The target was a bacterial DUF6883 domain-containing protein, possibly just one domain of it: MKLPNYEQVIVPQKKITAYLLSLTHPDGKSKAKFFLKFGFTVDNWKIMATAFINHAADHELAKIEPSPFGTRYVIEGELITPDGRNPAVRSVWFIATGDDTPRLVSAYPLE

The starting binder was an antibody Fv: VH: QITLKESGPTLVKPTQTLTLTCTFSGFSVPVSEMVVSWIRQPPGKALEWLALINKNGKKYNNPSLKSRLTVTKDTSKNQVVLTMTNMDPVDTATYYCARHVPPEGAAYWGQGTLVTVSS VL: DIQMTQSPSSLSTSVGDRVTITCRASQGLSHFLAWYQQKPGKAPKLLIYEADEKASGVASRFSGSGSGTDFTFTISSLQPEDVATYFCQQWKSAPLTFGQGTKLEIK

The predicted pose of the binder on its target:
């Protein structure tokens, strides 16, 4: 089973540039070191956005976590990276109650 | 200016029903599109979540208050209404309405209204 | 019901110090946890959502971390205006329970 409506996901620019690739974010610093190591850069953030769009399209759901505000969806699998090493990554998506558009919340290395 | 404002009685006698109204101003979306909670705080004590009404009209009540709570949307007035039956002195608290903007928690809060329950 | 246990219940420290507040849930929350600041006489203000995401307009010194049952809120360098009570809230399932709060004061 795949992320509902995965063809219409939103990957906010600030999620990539201000958190996932930001070396100054307290919780994002180790994530940024990981993603930058595999060839993502702030200047090419759209390449990273495309990688997460493909991550949601290419893999099945690992977890579905409902709440009163909406549902959190977890996807695990290889992330296509610019350097071709394609590490295993967890991506987290959210669909708000009364909405149908998934939005990227966070991502983590699976190691 | 974006605001939420609680209104209703500040003094209620035991056994009476409390009705509080939350009025939304300055928001770009109507109440019908909002996720709204009611929360209370007894003086000097922790916050207690009371009820929530979702975008699609689904309601959640704190089970510790059983069927005492009713939350509704009045879309014609752009308001959310809390009704709480059989008030008791232990229900004395500041009552807040808050709007959630998922996936965020309660992003917007009213200033609160103190409701005192006494003879 | 999911119980939320905050520690410490109160904390007194100096301007410039690092402040750490923890919140433990009786059941796994995934990332469905928020942190609020409440100044005396005021409504709470959302600081952190999804355990580690900063709300709009929130100062860079505030951060959150954790998942599952153990969560941490940090002020990297305490400022005078940070004197407040801090609450966590879970939003995984109703009732959307709060922690009991941590009162933060400056020496």
């Amino acid at each position: 089973m795949k992320l509902p409506n995965y063809e219409q996901v939103i990957v906010p620019q600030k999620k990539i540039t201000a958190y996932l690739l930001s070396l100054t974010h307290p919780d994002g610093k180790s994530k940024a070191k990981f993603f930058l190591k595999f060839g993502f850069t702030v200047d090419n953030w759209k390449i990273m956005a495309t990688a997460f769009i493909n991550h949601a399209a290419d893999h099945e759901l690992a977890k579905i976590e409902p709440s009163p505000f909406g549902t959190r969806y977890v996807i695990e699998g290889e992330l296509i990276t610019p350097d071709g090493r394609n590490p295993a990554v967890r991506s987290v998506w959210f669909i708000a109650t009364g909405d149908d558009t998934p939005r990227l919340v966070s991502a983590y290395p699976l190691e | 200016q974006i605001t939420l404002k609680e209104s209703g009685p500040t003094l209620v006698k035991p056994t009476q029903t409390l009705t509080l109204t939350c009025t939304f101003s300055g928001f770009s979306v109507p109440v019908s599109e909002m996720v709204v909670s009611w929360i209370r705080q007894p003086p000097g004590k922790a916050l207690e979540w009371l009820a929530l009404i979702n975008k699609n009209g689904k309601k959640y009540n704190n089970p510790s208050l059983k069927s005492r709570l009713t939350v509704t949307k009045d879309t014609s007035k752009n308001q959310v209404v809390l009704t709480m039956t059989n008030m008791d002195p232990v229900d004395t608290a500041t009552y807040y309405c808050a709007r959630h903007v998922p996936p965020e928690g309660a992003a917007y809060w009213g200033q609160g209204t103190l409701v005192t329950v006494s003879s | 019901d999911i119980q939320m246990t905050q520690s410490p219940s109160s904390l007194s420290t100096s301007v410039g110090d690092r402040v750490t507040i923890t919140c433990r849930a009786s059941q796994g929350l995934s990332h469905f946890l928020a942190w609020y600041q409440q100044k005396p006489g005021k409504a709470p203000k959302l600081l952190i959502y999804e355990a580690d995401e900063k709300a709009s307009g929130v100062a860079s010194r505030f951060s959150g971390s954790g998942s599952g049952t153990d969560f941490t809120f940090t002020i990297s360098s305490l400022q005078p205006e940070d004197v407040a009570t801090y609450f966590c809230q879970q939003w995984k399932s109703a009732p959307l329970t709060f922690g009991q709060g941590t009162k933060l004061e400056i020496k």

H: and L: mark the binder's heavy and light chains, and target residues have no prefix. Numbering is sequential along each chain. All structures and binding effects described here were predicted by computation, not measured.

The site had a nonpolar part and a charged part. In the first, F69 was surrounded by H:V35, H:L52, H:H100, H:P102, L:W91 and L:L96, while P68, F94 and T97 met the heavy-chain loops. In the second, light-chain CDR1 touched E65, S67 and R72, and L:E50 formed a salt bridge with R72. Each candidate was compared with the reference, the best design up to that point, initially the starting Fv.

## Candidate 1: H:N54R/L:H31F

The pair H:N54R/L:H31F was predicted to weaken binding. H:N54 had hydrogen-bonded to the P68 backbone and touched T97, while L:H31 had hydrogen-bonded to R72. The new side chains could not be placed reliably. Phenylalanine lacks histidine's polar atoms, and arginine adds length and charge, but this candidate could not separate their effects.

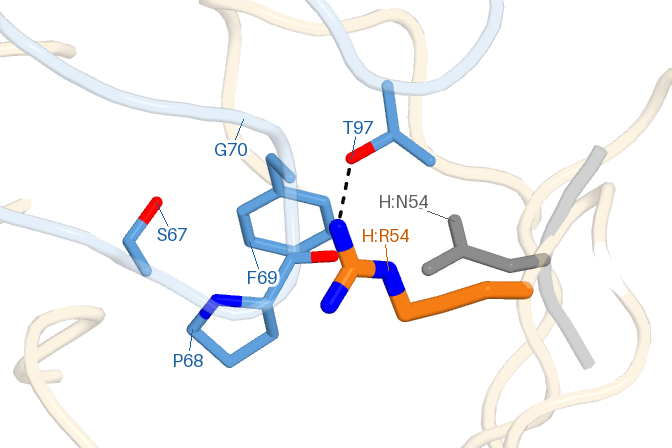
H:N54R is shown near P68, F69 and T97, with the old side chain gray, the new one orange and target residues blue. Only one of the repeated predictions is pictured each time, with dashes for its possible hydrogen bonds; the text follows the consensus of the predictions, so the two can differ.

## Candidate 2: H:P102A

H:P102A gave a poorer predicted binder. This proline in heavy-chain CDR3 had rested against both F69 and F94. The alanine model was uncertain, but a smaller, less rigid residue would plausibly cover those aromatic rings less well.

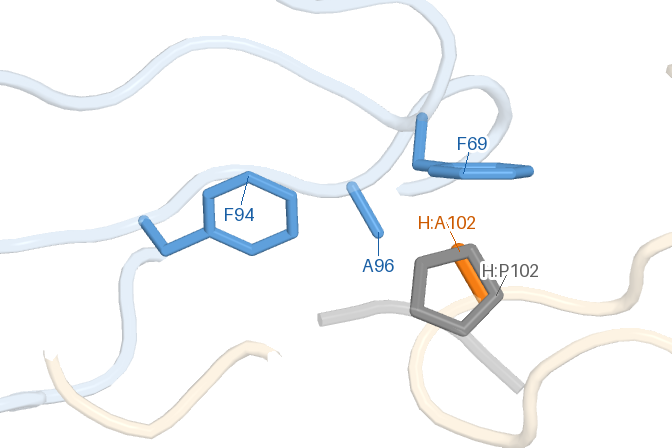
H:P102A is shown with F69, F94 and A96.

## Candidate 3: L:H31Y/L:K54L

For L:H31Y/L:K54L, the predicted effect was positive, and both edits entered the reference. L:Y31 lay against R72 without the histidine's hydrogen bond. In CDR2, L:K54 had lacked a steady partner, whereas L:L54 grazed H25, and neighboring L:E53 gained contact with Y19. A broad aromatic face can suit arginine's flat, charged group, although neither edit could be credited alone.

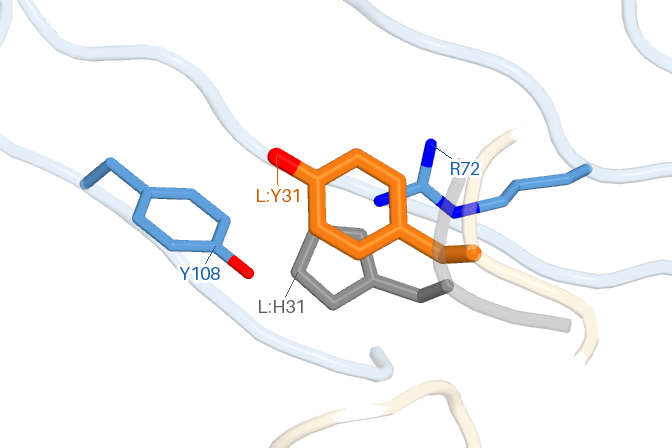
L:H31Y is shown with R72 and Y108.

## Candidate 4: H:N56S

H:N56S was expected to hurt binding. The asparagine, in heavy-chain CDR2, had only brushed G98, and no dependable arrangement emerged for serine. So faint a contact did not explain the loss.

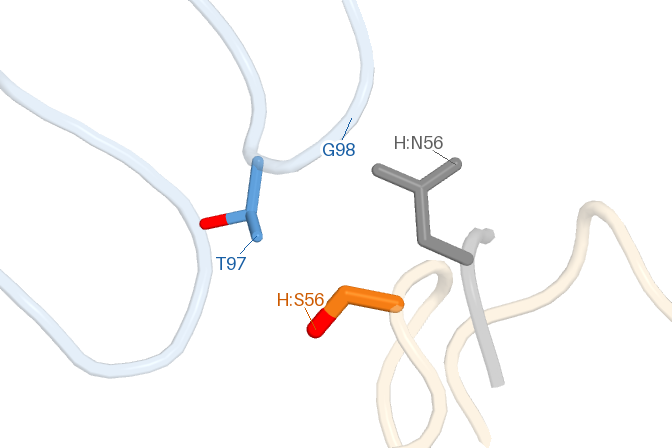
H:N56S is shown beside T97 and G98.

## Candidate 5: H:P102M

The predicted effect of H:P102M was negative. Proline's fit against F69 and F94 gave way to an uncertain model. Since both a smaller and a longer nonpolar residue fared worse, the position probably depended on proline's compact ring or its restraint of the loop, beyond hydrophobicity alone.

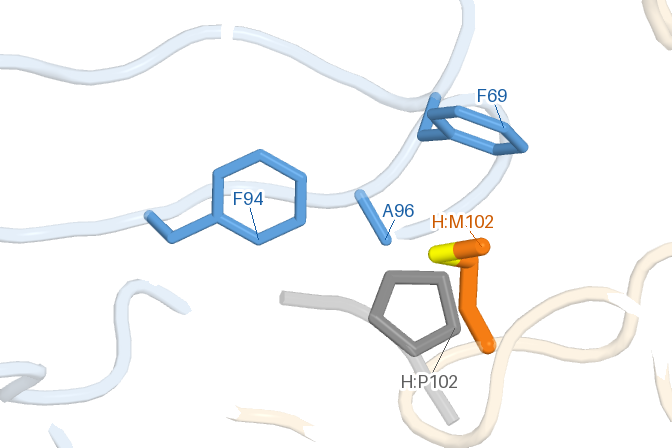
H:P102M is shown with F69, F94 and A96.

## Candidate 6: H:N54L

H:N54L was predicted to strengthen binding greatly and was carried forward. Leucine kept this CDR2 position's contact with T97 but gave up the hydrogen bond to the P68 backbone, and H:K55 lost contact with G98. The contacts alone did not account for the gain. Leucine may have suited the threonine's methyl group while avoiding the cost of stripping water from an amide, a cost that a hydrogen bond does not always repay.

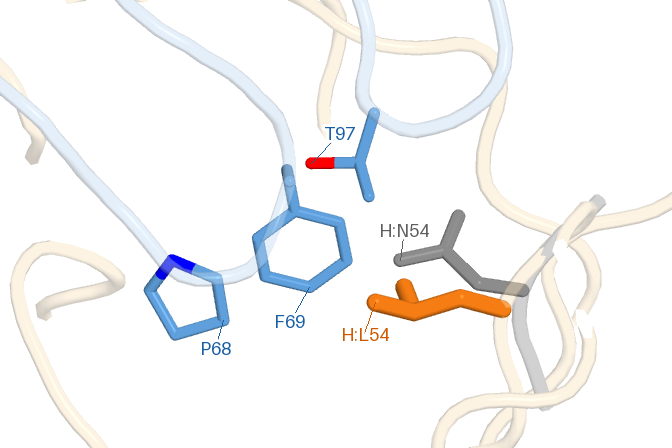
H:N54L is shown near P68, F69 and T97.

## Candidate 7: L:S30N

With L:S30N, the Fv became a poorer predicted binder. In the reference, this CDR1 serine hydrogen-bonded to both E65 and R72. Asparagine still touched E65 but made neither bond, suggesting that the short hydroxyl side chain had the better reach for this charged pair.

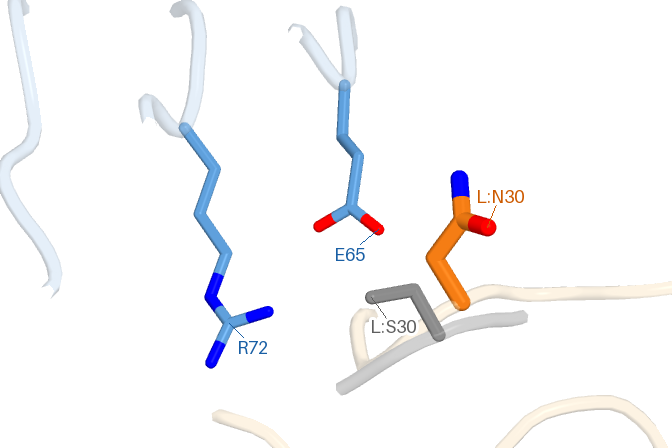
L:S30N is shown with E65 and R72.

## Candidate 8: L:K92Y

L:K92Y was expected to hurt binding severely. The lysine, in light-chain CDR3, had made only glancing contact with P66, S67 and P68, and the tyrosine variant could not be modelled with confidence. A bulky ring may have been hard to accommodate, but the contacts left the size of the loss unexplained.

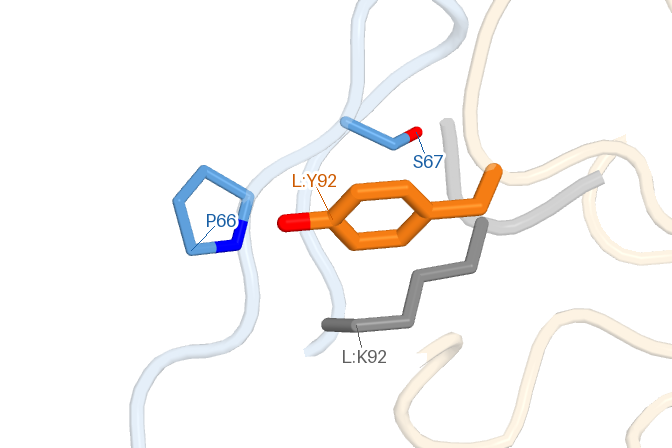
L:K92Y is shown beside P66 and S67.

## Candidate 9: H:L54R

H:L54R had a strongly negative predicted effect. Leucine had rested on T97, whereas arginine found no reliable placement, as in candidate 1. Here the edit stood alone, supporting the inference that a long, charged side chain was ill suited to the space beside T97.

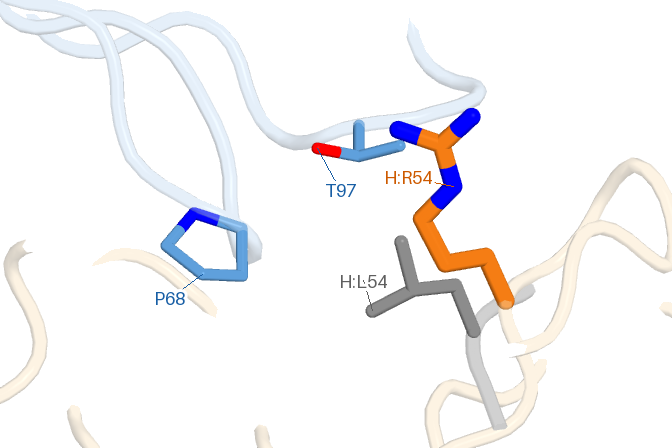
H:L54R is shown with P68 and T97.

## Candidate 10: H:K55D

H:K55D was predicted to weaken binding sharply. This CDR2 lysine had lain against D99 and formed a salt bridge with it, while aspartate merely skimmed T97 and G98. The charge reversal probably cost an attraction and may also have introduced repulsion from D99.

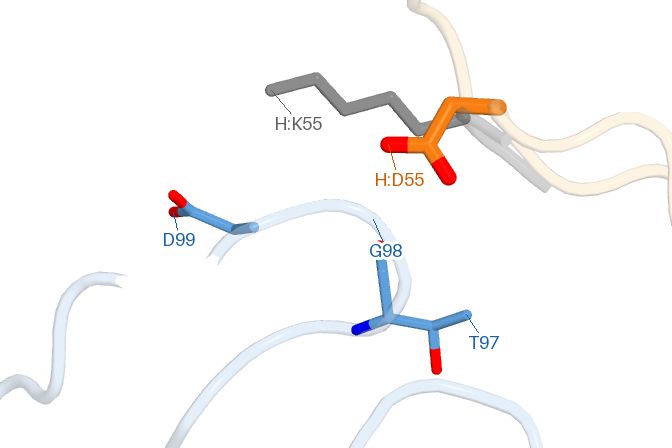
H:K55D is shown near T97, G98 and D99.

## Candidate 11: H:V35F

H:V35F left predicted binding about the same and was not kept. The CDR1 valine had touched F69, and phenylalanine reached A96 and T97 as well. The wider contact brought no evident benefit, perhaps because fitting in the larger ring carried an offsetting cost.

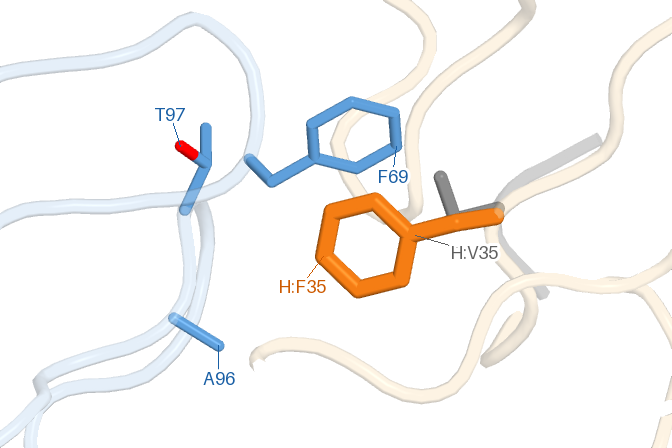
H:V35F is shown with F69, A96 and T97.

## Candidate 12: H:L54F

H:L54F produced a poorer predicted binder. Phenylalanine added P68 and F69 to leucine's contact with T97, and H:K55 regained G98, so the loss did not come from a lack of partners. With leucine favored over asparagine, arginine and phenylalanine, the position appeared to prefer a nonpolar side chain of moderate size.

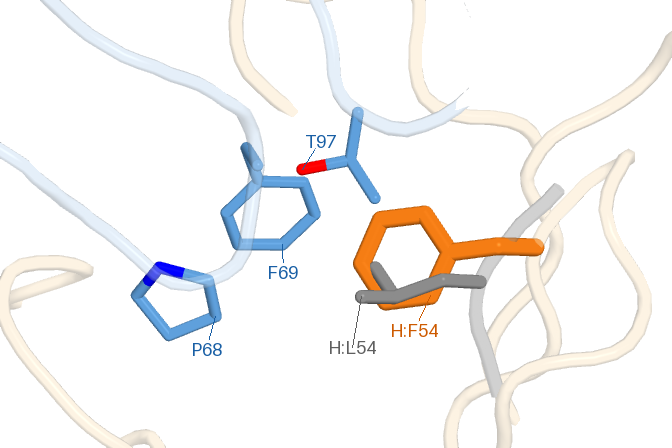
H:L54F is shown near P68, F69 and T97.

## Candidate 13: H:Y60H/L:F32L

Together, H:Y60H/L:F32L were expected to hurt binding greatly. Histidine preserved the CDR2 tyrosine's contact with P68. In light-chain CDR1, however, L:F32 had spanned E65, P66, S67 and R72, and leucine retained only S67. The salt bridge from L:E53 to K15 and the contact of L:W91 with F94 also disappeared. These changes suggested that the L:F32 ring mattered, though the heavy-chain edit could have contributed.

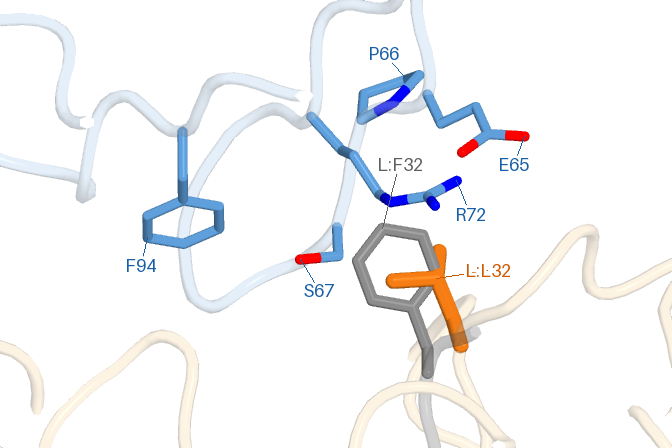
L:F32L is shown with E65, P66, S67, R72 and F94.

## Candidate 14: L:D52E

The predicted effect of L:D52E was roughly neutral, so the reference kept aspartate. That CDR2 residue had only just reached D27 and Y108, whereas the longer glutamate lay against Y108 and hydrogen-bonded to it. The bond may have done little more than pay for displacing water and ordering a more flexible side chain.

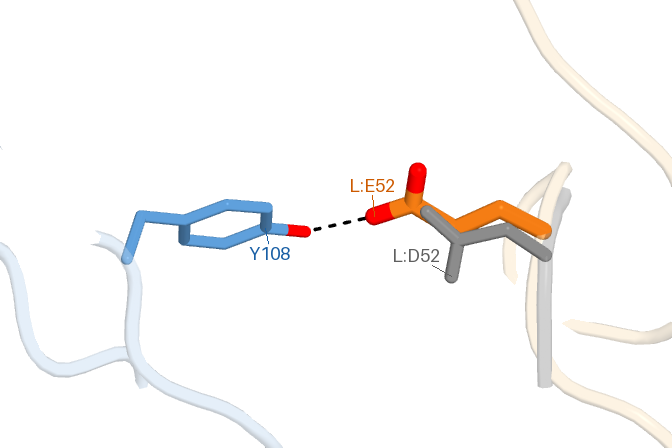
L:D52E is shown beside Y108.

## Candidate 15: L:E53I

L:E53I was expected to help binding and joined the reference. The CDR2 glutamate had formed a salt bridge with K15 and touched Y19. Isoleucine gave up the bridge, kept Y19 and added V105, while L:F32 lost contact with P66. A branched hydrocarbon against tyrosine and valine was apparently worth more here than the ion pair.

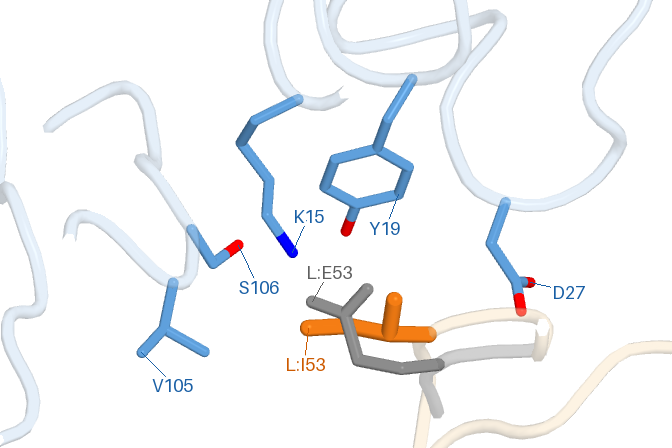
L:E53I is shown with K15, Y19 and V105.

## The resulting design

Candidate 15 was the best overall and a far better predicted binder than the start. It carried H:N54L/L:H31Y/L:E53I/L:K54L, and its interface was modelled with confidence.

Its sequence was: VH: QITLKESGPTLVKPTQTLTLTCTFSGFSVPVSEMVVSWIRQPPGKALEWLALILKNGKKYNNPSLKSRLTVTKDTSKNQVVLTMTNMDPVDTATYYCARHVPPEGAAYWGQGTLVTVSS VL: DIQMTQSPSSLSTSVGDRVTITCRASQGLSYFLAWYQQKPGKAPKLLIYEADILASGVASRFSGSGSGTDFTFTISSLQPEDVATYFCQQWKSAPLTFGQGTKLEIK

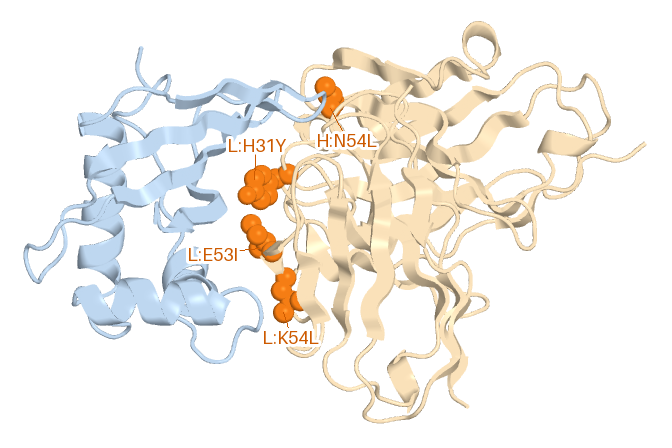
The whole final complex is shown with the target pale blue, the binder pale orange and the side chains that differ from the start as orange spheres.

The predictions favored a largely nonpolar enclosure for F69, built from H:V35, H:L52, H:H100, H:P102, L:W91 and L:L96, with H:P102, H:P103 and L:W91 covering F94. Around it they preferred medium-sized aliphatic side chains: H:L54 against T97, and L:I53 against Y19 and V105. At E65 and R72, the favored arrangement combined a small hydrogen-bonding residue, L:S30, with the aromatic L:F32 and the acidic L:E50. L:Y31, against R72 and Y108, and L:L54, against H25, were supported only as a pair.

The predictions argued against replacing H:P102 with alanine or methionine, putting a polar, charged or aromatic residue in place of H:L54, and reversing the charge of H:K55. They also disfavored L:S30N, L:K92Y, H:N56S and the pair H:Y60H/L:F32L. Larger residues at H:V35 and L:D52 were tolerated without predicted gain, suggesting that this target rewarded matching shape and polarity more than added contact.